# Editing a minibinder against a probable molybdenum cofactor guanylyltransferase

The target was a probable molybdenum cofactor guanylyltransferase from Natranaerobius.

Target sequence: MTDNVSAVILAGGASRRMGTDKSMLKLKGKKMIEIVIESISDIFDELVIVSNSPEKFDYKNNDFKVVSDKLTHLKRSSLRGIYTGLTEISNEYGFIFAGDMPFISPELIKAMISEMRKDKWDIIIPVISGHYEPLFAVYHKNCHYTMKQQLLHENFKITDSLKEFKVLELTDNYCVQYDEYLASFFNINTPEDLEQARKYLGKTE

Starting binder sequence: MSDEEFERKVEKSPSKHDKYKKKFRKKYRKVEKKLEKTKSKKKARKLEKKLKSLASKYYKEAQKFLRKLLKIYAEY

This is the structural model for those sequences.
Amino acid sequence: MTDNVSAVILAGGASRRMGTDKSMLKLKGKKMIEIVIESISDIFDELVIVSNSPEKFDYKNNDFKVVSDKLTHLKRSSLRGIYTGLTEISNEYGFIFAGDMPFISPELIKAMISEMRKDKWDIIIPVISGHYEPLFAVYHKNCHYTMKQQLLHENFKITDSLKEFKVLELTDNYCVQYDEYLASFFNINTPEDLEQARKYLGKTE
Amino acid sequence: MSDEEFERKVEKSPSKHDKYKKKFRKKYRKVEKKLEKTKSKKKARKLEKKLKSLASKYYKEAQKFLRKLLKIYAEY
């Protein structure tokens, strides 16, 4: 059976606290988004990057497509990014990734994709520590129709979108089978976090 | 840190976490089975809160173990 899932990376999630695009922070001499791309490139045939700053990407390697956010007259949100990515993919489904995930588990990605082959879900999404992980989740392309209407009504809350869909929620208990440290959900929130991640990945100096 | 010291620390930290993961998964599944069988909305809500509490505790401990592992590699 042919792989019918495209990868979408949202590369514009600047921290509200810092105003910094974490996806452009460097680990091991590479931008964090480049580490994300390398982690997933062998899994997906199509890769779309959603960015409001496309000039920040090295276009000499054209294994991926870079698109600008749509509906830019509306407030910046993850929902707007997901909507944009889903309108730009060629396959039936999109696996959404944040651009600041240094420790993505390929085993967990593959397990989540395999759940789509068992039943027709609109969305397959982890719930980790009681919170949805919408930027590490699988969406049917057609979710974009509902997401557009929600955005136009200025509702930017992705969890409200989930009410309209057939959703498979993946528990911590499910996810730890494939990602025992839940490393895919590791947050770089402090300068110390960033320093430790750099040293782990074998920083180049 | 010596190669021998590094290997010992790397082996010790994951082994402790593996035991914690197994305990979590067993306890979580037990509560899930109770939730699947209950017809009471009140009891179901209480069990769902218990699942959320177990999950939150596991996430915090897993992230703590991950940070320890990162530190060990950083010091090598």

All structures and changes in binding described here were computed, and none was checked by measurement.

1. The first variant changed binder residues Leu66 to Val, Lys71 to Asn and Tyr73 to Phe, all in helix 2. Leu66 had rested on target Tyr181, Ala183 and Phe186, Lys71 had grazed Gln196, and Tyr73 had lain against Tyr200. The result was a large predicted loss. Val66 no longer reached target Ala183, while the other two positions kept their partners. A short, branched valine may fill this hydrophobic site poorly, though its effect was not isolated.

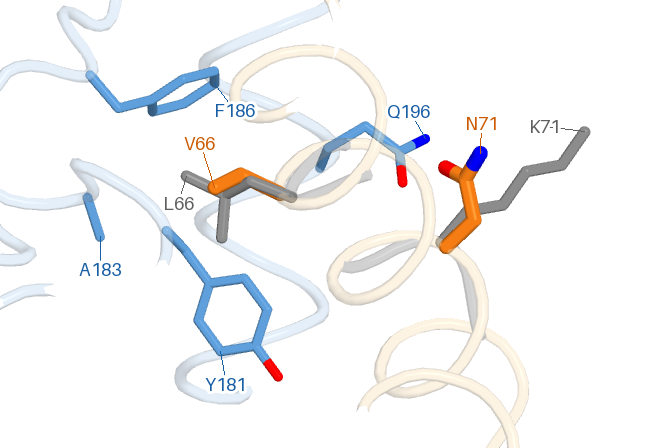
Leu66 to Val and Lys71 to Asn near target Tyr181, Phe186 and Gln196, with old side chains gray, new ones orange and target residues blue. In every panel, a dashed line is a polar contact in that particular model; the text counts only contacts that most of the models share.

2. Phe24 to Gln, in helix 1, came with Ala62 to Ser and Tyr73 to Trp. On the target, Phe24 had covered Asp172 and Asn173, Ala62 had touched Tyr181, and Tyr73 had met Tyr200. The set was computed to be highly unfavorable. No reliable bound arrangement emerged, perhaps because two nonpolar contact residues had become polar.

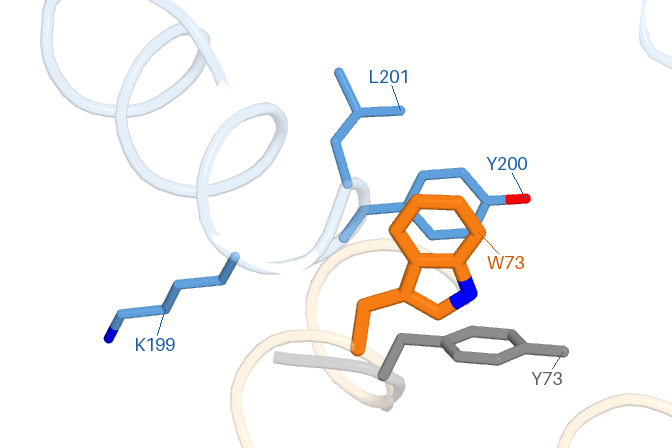
Tyr73 to Trp, overlaid on the earlier design's pose, near target Lys199, Tyr200 and Leu201.

3. This variant combined Phe24 to Leu, Ser56 to Pro and Tyr59 to Pro. Phe24 had faced target Asp172 and Asn173, and Ser56 had hydrogen-bonded to target Ser129. Tyr59 had touched target Ile128, Ser129 and Leu182 and bonded to the Phe185 backbone. The edits were predicted to be severely damaging, and the binder could not be placed with confidence. Proline lacks the amide hydrogen that a helix needs, so two of them probably disrupted helix 2.

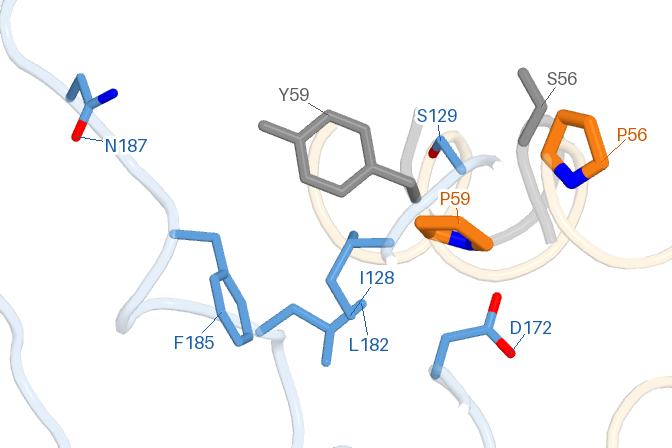
Tyr59 to Pro and Ser56 to Pro near target Ile128, Ser129 and Leu182.

4. The edits were Glu32 to Gln, Leu66 to Met and Arg67 to Ile. Glu32 had brushed target Thr171 and Asn173, Leu66 had occupied its hydrophobic site, and Arg67 had touched target Phe186 and formed a salt bridge with Asp193. By the model, this variant was much less likely to bind. Met66 kept leucine's partners, but Ile67 lost the salt bridge and Gln32 made no lasting contact. Several polar links elsewhere also vanished, so the cost may have been cumulative.

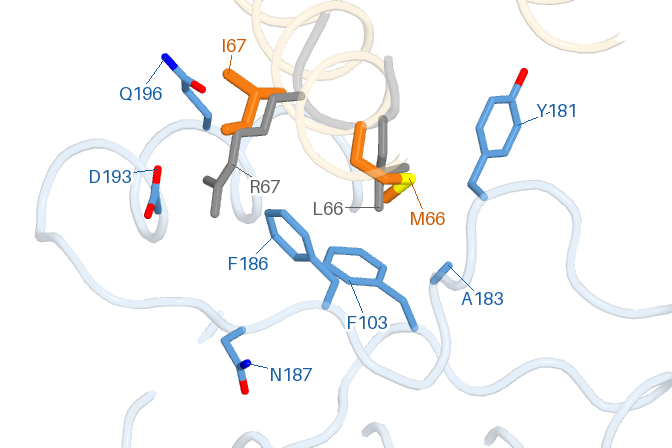
Leu66 to Met and Arg67 to Ile near target Tyr181, Phe186 and Asp193.

5. Ser56 to Asn, Ala62 to Trp and Arg67 to Tyr replaced the residues that had met target Ser129, Tyr181, and Phe186 with Asp193, respectively. A large loss was predicted, with no dependable model of the complex. Tryptophan may have been too bulky where alanine had sat against the target's ring.

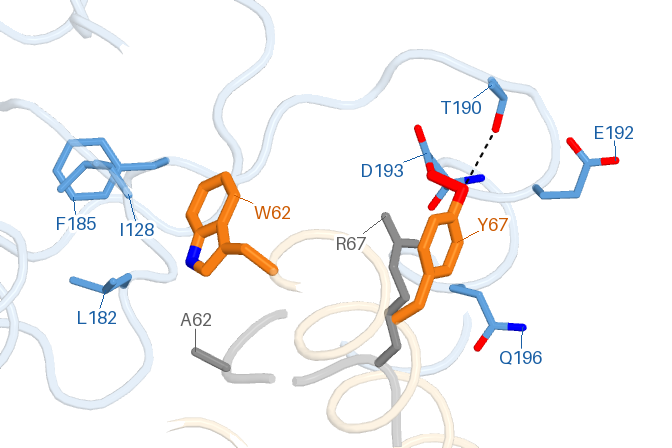
Arg67 to Tyr and Ala62 to Trp near target Leu182, Phe185 and Asp193.

6. Still on the starting design, His17 to Gln and Asp18 to Ala in helix 1 joined Leu66 to Phe. His17 had touched target Glu180 and Tyr181, bonding to the Glu180 backbone, and Asp18 had sat near that glutamate's negative charge. Leu66 had contacted target Tyr181, Ala183 and Phe186. This gave a predicted gain, and all three edits were carried forward. Gln17 preserved histidine's contacts, Ala18 removed the like charge, and Phe66 additionally reached target Phe103 and Tyr200. Reduced repulsion and fuller aromatic packing could both have helped.

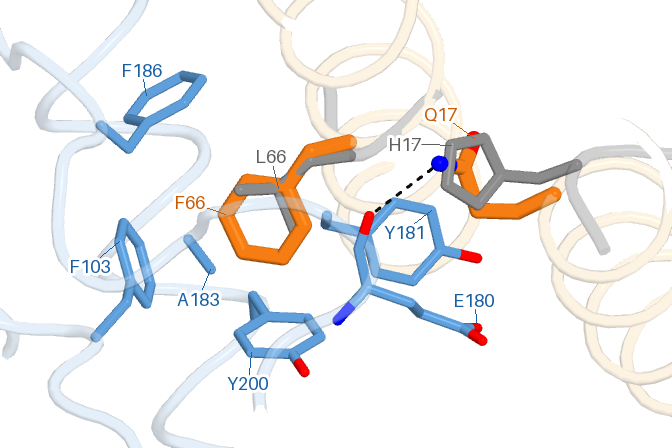
Leu66 to Phe and His17 to Gln near target Phe103, Glu180, Tyr181 and Tyr200.

7. Next came Ser13 to Ala, Lys21 to Thr and Tyr59 to Lys. Ser13 had grazed target Tyr181, while Lys21 had touched target Val176 and paired with Glu180. Tyr59 had spanned target Ile128, Ser129, Leu182 and the Phe185 backbone. Against the best design so far, the variant was computed to be unfavorable. Thr21 retained only Val176, and Lys59 only Ile128 and Leu182. Binder Gln17 also lost its bond to target Glu180, so a looser hold on that loop may have contributed.

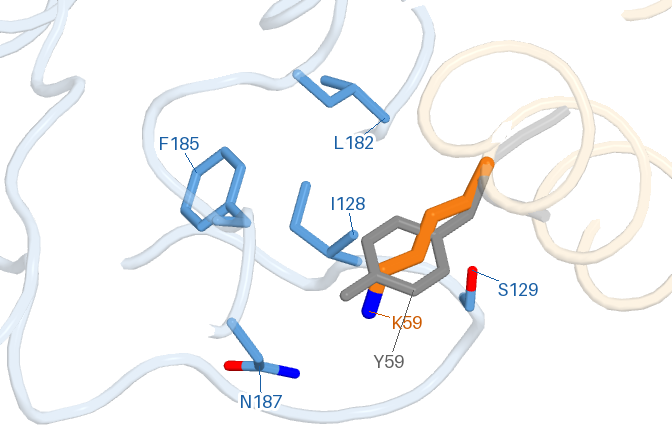
Tyr59 to Lys near target Ile128, Ser129, Leu182 and Phe185.

8. This variant carried Arg29 to Thr, Ser56 to Thr and Gln63 to His. Arg29 had lacked a stable partner, Ser56 had bonded to target Ser129, and Gln63 had leaned on target Phe186. The combination was predicted to be advantageous and became the best design so far. Thr29 gained a hydrogen bond to target Asn173, Thr56 kept serine's bond, and His63 added packing and a backbone hydrogen bond at target Leu182. These additions on both helices plausibly outweighed the loss of binder Tyr59's bond to target Phe185.

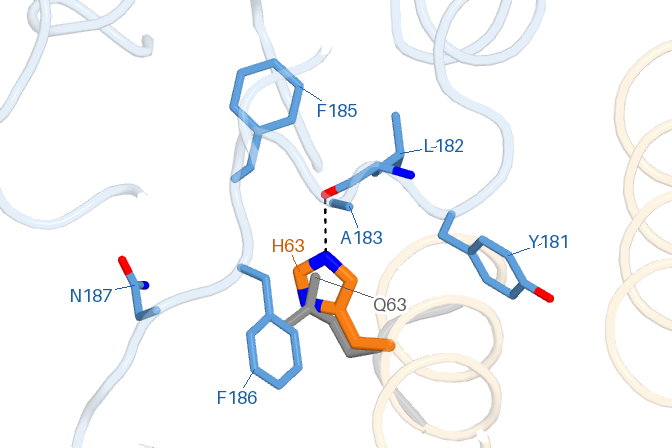
Gln63 to His near target Tyr181, Leu182 and Phe186.

9. Tyr59 to Lys was combined with Lys68 to Glu and Leu70 to Met. Tyr59 had touched target Ile128, Ser129 and Leu182, Lys68 had made no lasting contact, and Leu70 had nestled among target Phe103, Phe186 and Tyr200. The edits were predicted to be tolerated, with little change, and were not kept. Met70 added target Ala197, while binder positions 56 and 59 lost interactions with target Ser129. Small gains and losses may have cancelled.

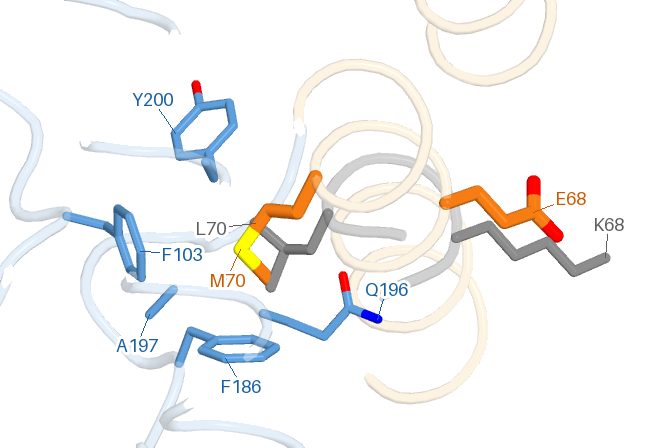
Leu70 to Met and Lys68 to Glu with target Phe103, Phe186, Ala197 and Tyr200.

10. Phe24 to Asp, Tyr59 to Phe and Leu70 to Ala altered three separate patches. Phe24 had covered target Asp172, Asn173 and Val176, Tyr59 the loops around target Ile128 and Leu182, and Leu70 the target's aromatic cluster. The predicted loss was large, and the bound position was uncertain. Aspartate beside target Asp172 could bring repulsion, and alanine probably left a gap at position 70.

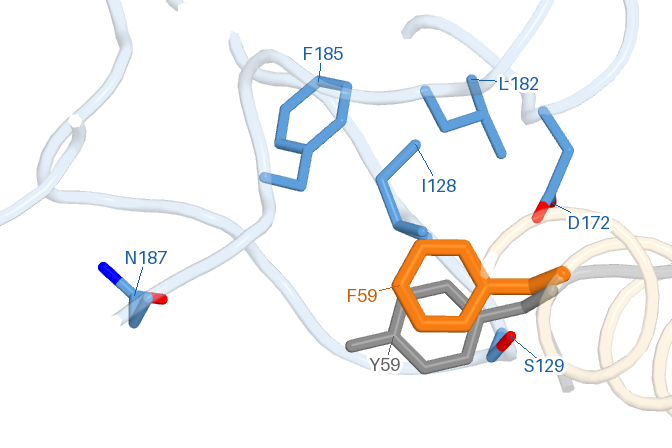
Tyr59 to Phe near target Ile128, Ser129 and Leu182.

11. The edits were Pro14 to Glu, Leu69 to Phe and Lys71 to Tyr. Pro14 had skimmed target Glu180 and Tyr181, Leu69 had contacted target Tyr181 and Tyr200, and Lys71 had grazed target Gln196. By the model, the variant was about as likely to bind as the best design so far, which stayed in place. Phe69 met the same two tyrosines, and Glu14 and Tyr71 remained peripheral. The added rings apparently found little new surface to cover.

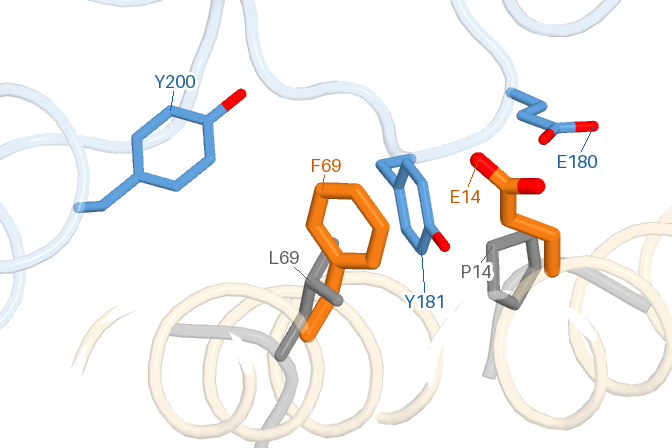
Leu69 to Phe and Pro14 to Glu near target Glu180, Tyr181 and Tyr200.

12. Helix 1 received Phe24 to Met, Arg25 to Glu and Glu32 to Arg. Phe24 had lain on target Asp172, Asn173 and Val176, Arg25 had hydrogen-bonded to target Asn173 and Gln177, and Glu32 had brushed target Thr171 and Asn173. The set was computed to be strongly unfavorable and gave no trustworthy complex. Glutamate cannot donate hydrogen bonds as arginine does, and its charge may suit this acidic region poorly.

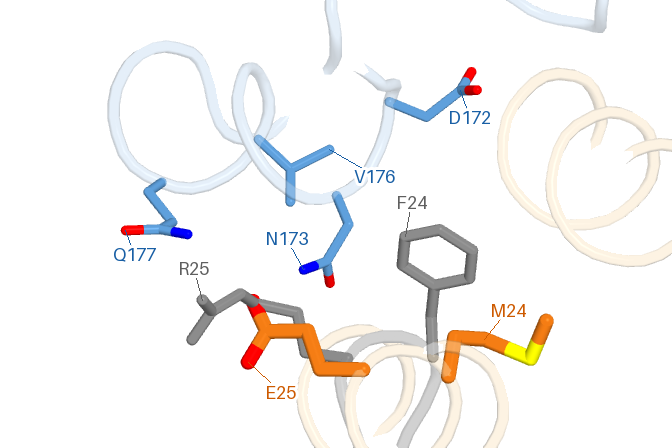
Arg25 to Glu and Phe24 to Met near target Asp172, Asn173, Val176 and Gln177.

13. Ser13 to Ala, Pro14 to Glu and Tyr59 to Lys now appeared together. Ser13 had by this stage bonded to target Tyr181, Pro14 had skimmed target Glu180 and Tyr181, and Tyr59 had touched target Ile128, Ser129 and Leu182. The variant was computed to be favorable, and all three edits were kept. Ala13 and Glu14 only grazed Tyr181, and Lys59 held Ile128 and Leu182. Binder Glu32 and the Ala55 backbone gained bonds to target Asn173 and Ser129, respectively, but Thr56 lost its own, so the contacts do not clearly explain the gain. Each edit had appeared before without improvement, a reminder that a variant's outcome is no verdict on any one edit.

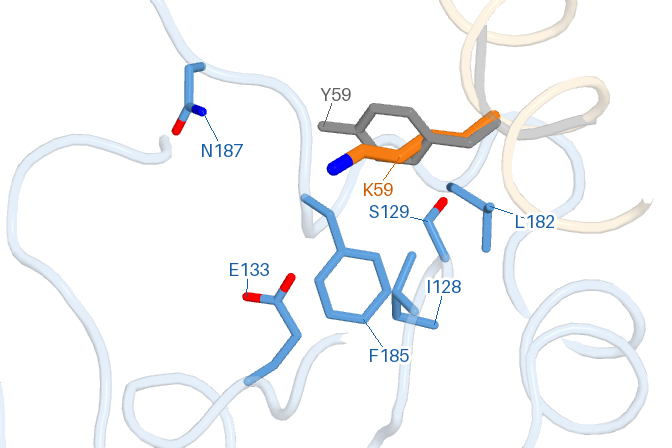
Tyr59 to Lys near target Ile128, Ser129, Glu133 and Leu182.

14. Lys59 to Gln accompanied Phe66 to Ile and Leu70 to Val. Lys59 had rested on target Ile128 and Leu182, while Phe66 and Leu70 had shared target Phe103, Phe186 and Tyr200. The edits were predicted to be very damaging. Gln59 bonded to target Ser129, but Ile66 lost Phe103 and Tyr200, and Val70 shifted to target Gln196 and Ala197. The smaller, branched side chains probably could not span the aromatic cluster.

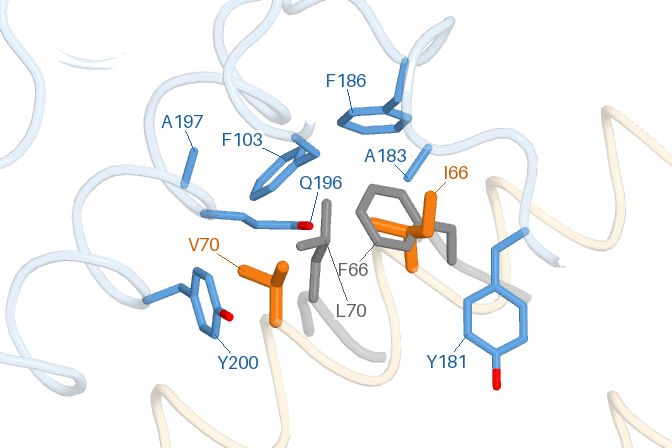
Phe66 to Ile and Leu70 to Val near target Phe103, Phe186 and Tyr200.

15. This variant combined Phe66 to Tyr, Leu69 to Gln and Lys71 to Arg. Phe66 had filled the target's aromatic cluster, Leu69 had bridged target Tyr181 and Tyr200, and Lys71 had brushed target Gln196. A large predicted loss followed. Both Tyr66 and Gln69 lost contact with Tyr200, while Arg71 stayed marginal. Polar groups may be costly here because they must shed water to enter a hydrophobic patch.

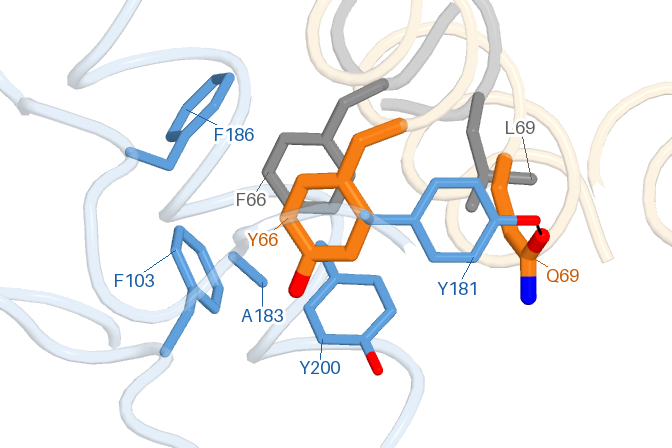
Phe66 to Tyr and Leu69 to Gln near target Phe103, Tyr181 and Tyr200.

16. Phe24 to Gln and Thr56 to Tyr were tried with Phe66 to Tyr. Phe24 had touched target Asp172 and Val176, Thr56 had just reached target Ser129, and Phe66 had sat in the aromatic cluster. The model rated the variant far less likely to bind and found no convincing placement. Added polarity at two phenylalanine sites is a possible cause, as is crowding at position 56.

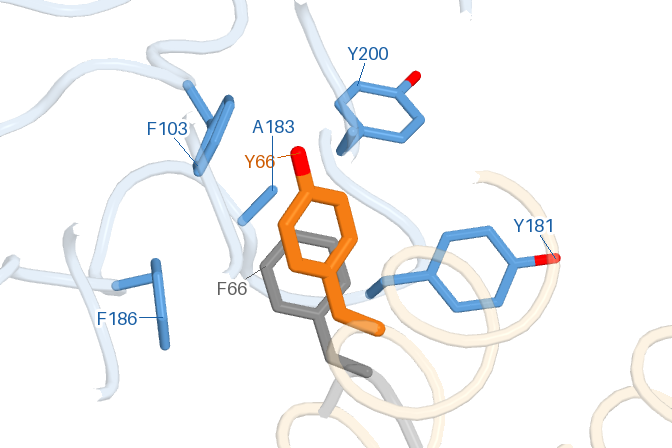
Phe66 to Tyr near target Phe103, Tyr181, Phe186 and Tyr200.

17. The edits were Phe24 to Leu, Lys71 to Phe and Tyr76 to Phe. Phe24 had contacted target Asp172 and Val176, Lys71 had grazed target Gln196, and the backbone of terminal Tyr76 had bonded to target Lys203. Together they were computed to be highly unfavorable. Phe76 kept that bond and added packing, Phe71 stayed peripheral, and Leu24 made no sustained contact. This suggests that hydrophobicity without the ring's reach was insufficient at position 24.

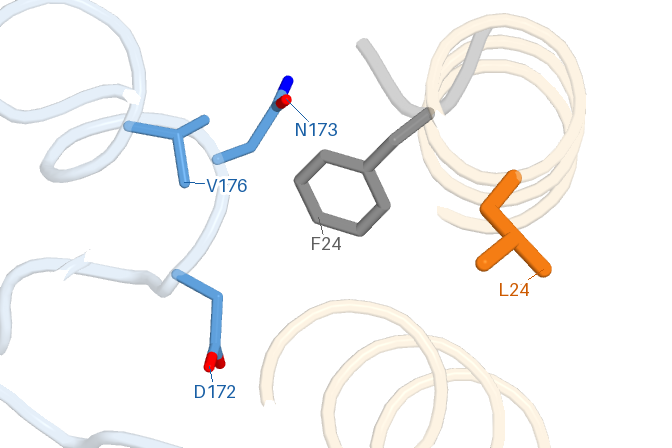
Phe24 to Leu near target Asp172, Asn173 and Val176.

18. Phe24 to Tyr came with His63 to Ala and Tyr73 to Phe. Phe24 had met target Asp172 and Val176, His63 had engaged target Leu182 and Phe186, and Tyr73 had lain along target Tyr200, Lys203 and Thr204. The outcome was a large predicted loss. Phe73 kept its contacts, but Ala63 lost the bond to the Leu182 backbone. Tyr24 moved onto target Asn173, which lost its bonds to binder Thr29 and Glu32. Either disturbance could have contributed.

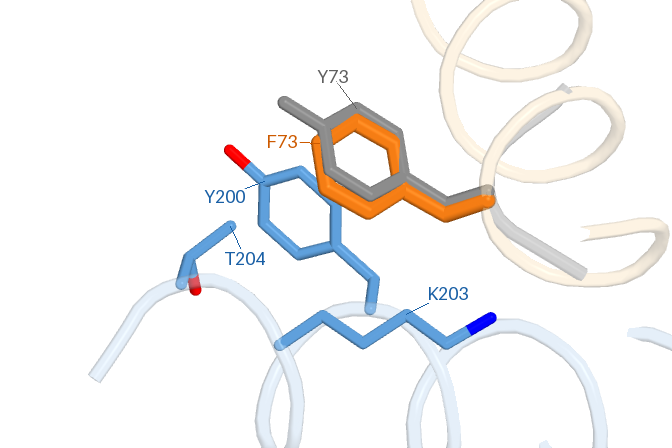
Tyr73 to Phe near target Tyr200, Lys203 and Thr204.

The best design overall was variant 13, which had a confidently modelled interface and a large predicted gain over the start. It carried Ser13 to Ala, Pro14 to Glu, His17 to Gln, Asp18 to Ala, Arg29 to Thr, Ser56 to Thr, Tyr59 to Lys, Gln63 to His and Leu66 to Phe.

Final binder sequence: MSDEEFERKVEKAESKQAKYKKKFRKKYTKVEKKLEKTKSKKKARKLEKKLKSLATKYKKEAHKFFRKLLKIYAEY

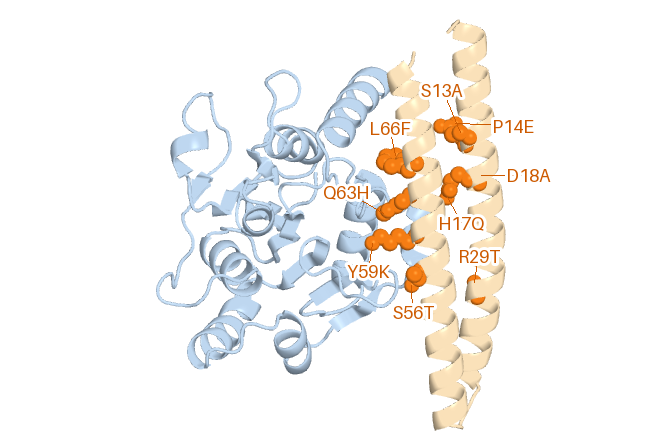
The final complex, with the target pale blue, the binder pale orange and side chains that differ from the start as orange spheres.

Because edits always came in threes, the preferences of single positions are inferences. The predictions favor large nonpolar side chains against target Phe103, Tyr181, Phe186 and Tyr200, led by binder Phe66 and supported by Leu69, Leu70 and Tyr73. Nearby, they favor a small residue at binder position 62, a histidine at 63 that bonds to the target Leu182 backbone, and keeping Arg67. Position 59 can meet target Ile128 and Leu182 with either tyrosine or lysine.

On helix 1, the predictions favor Phe24 against target Asp172 and Val176, since every variant that replaced it showed a large computed loss. They also favor hydrogen-bonding side chains at binder positions 25, 29 and 32 around target Asn173, and Gln17, Lys21 and an uncharged residue 18 beside target Glu180. They argue against prolines within helix 2, acidic residues at binder positions 24 and 25, smaller or more polar residues at 66, and shorter ones at 70.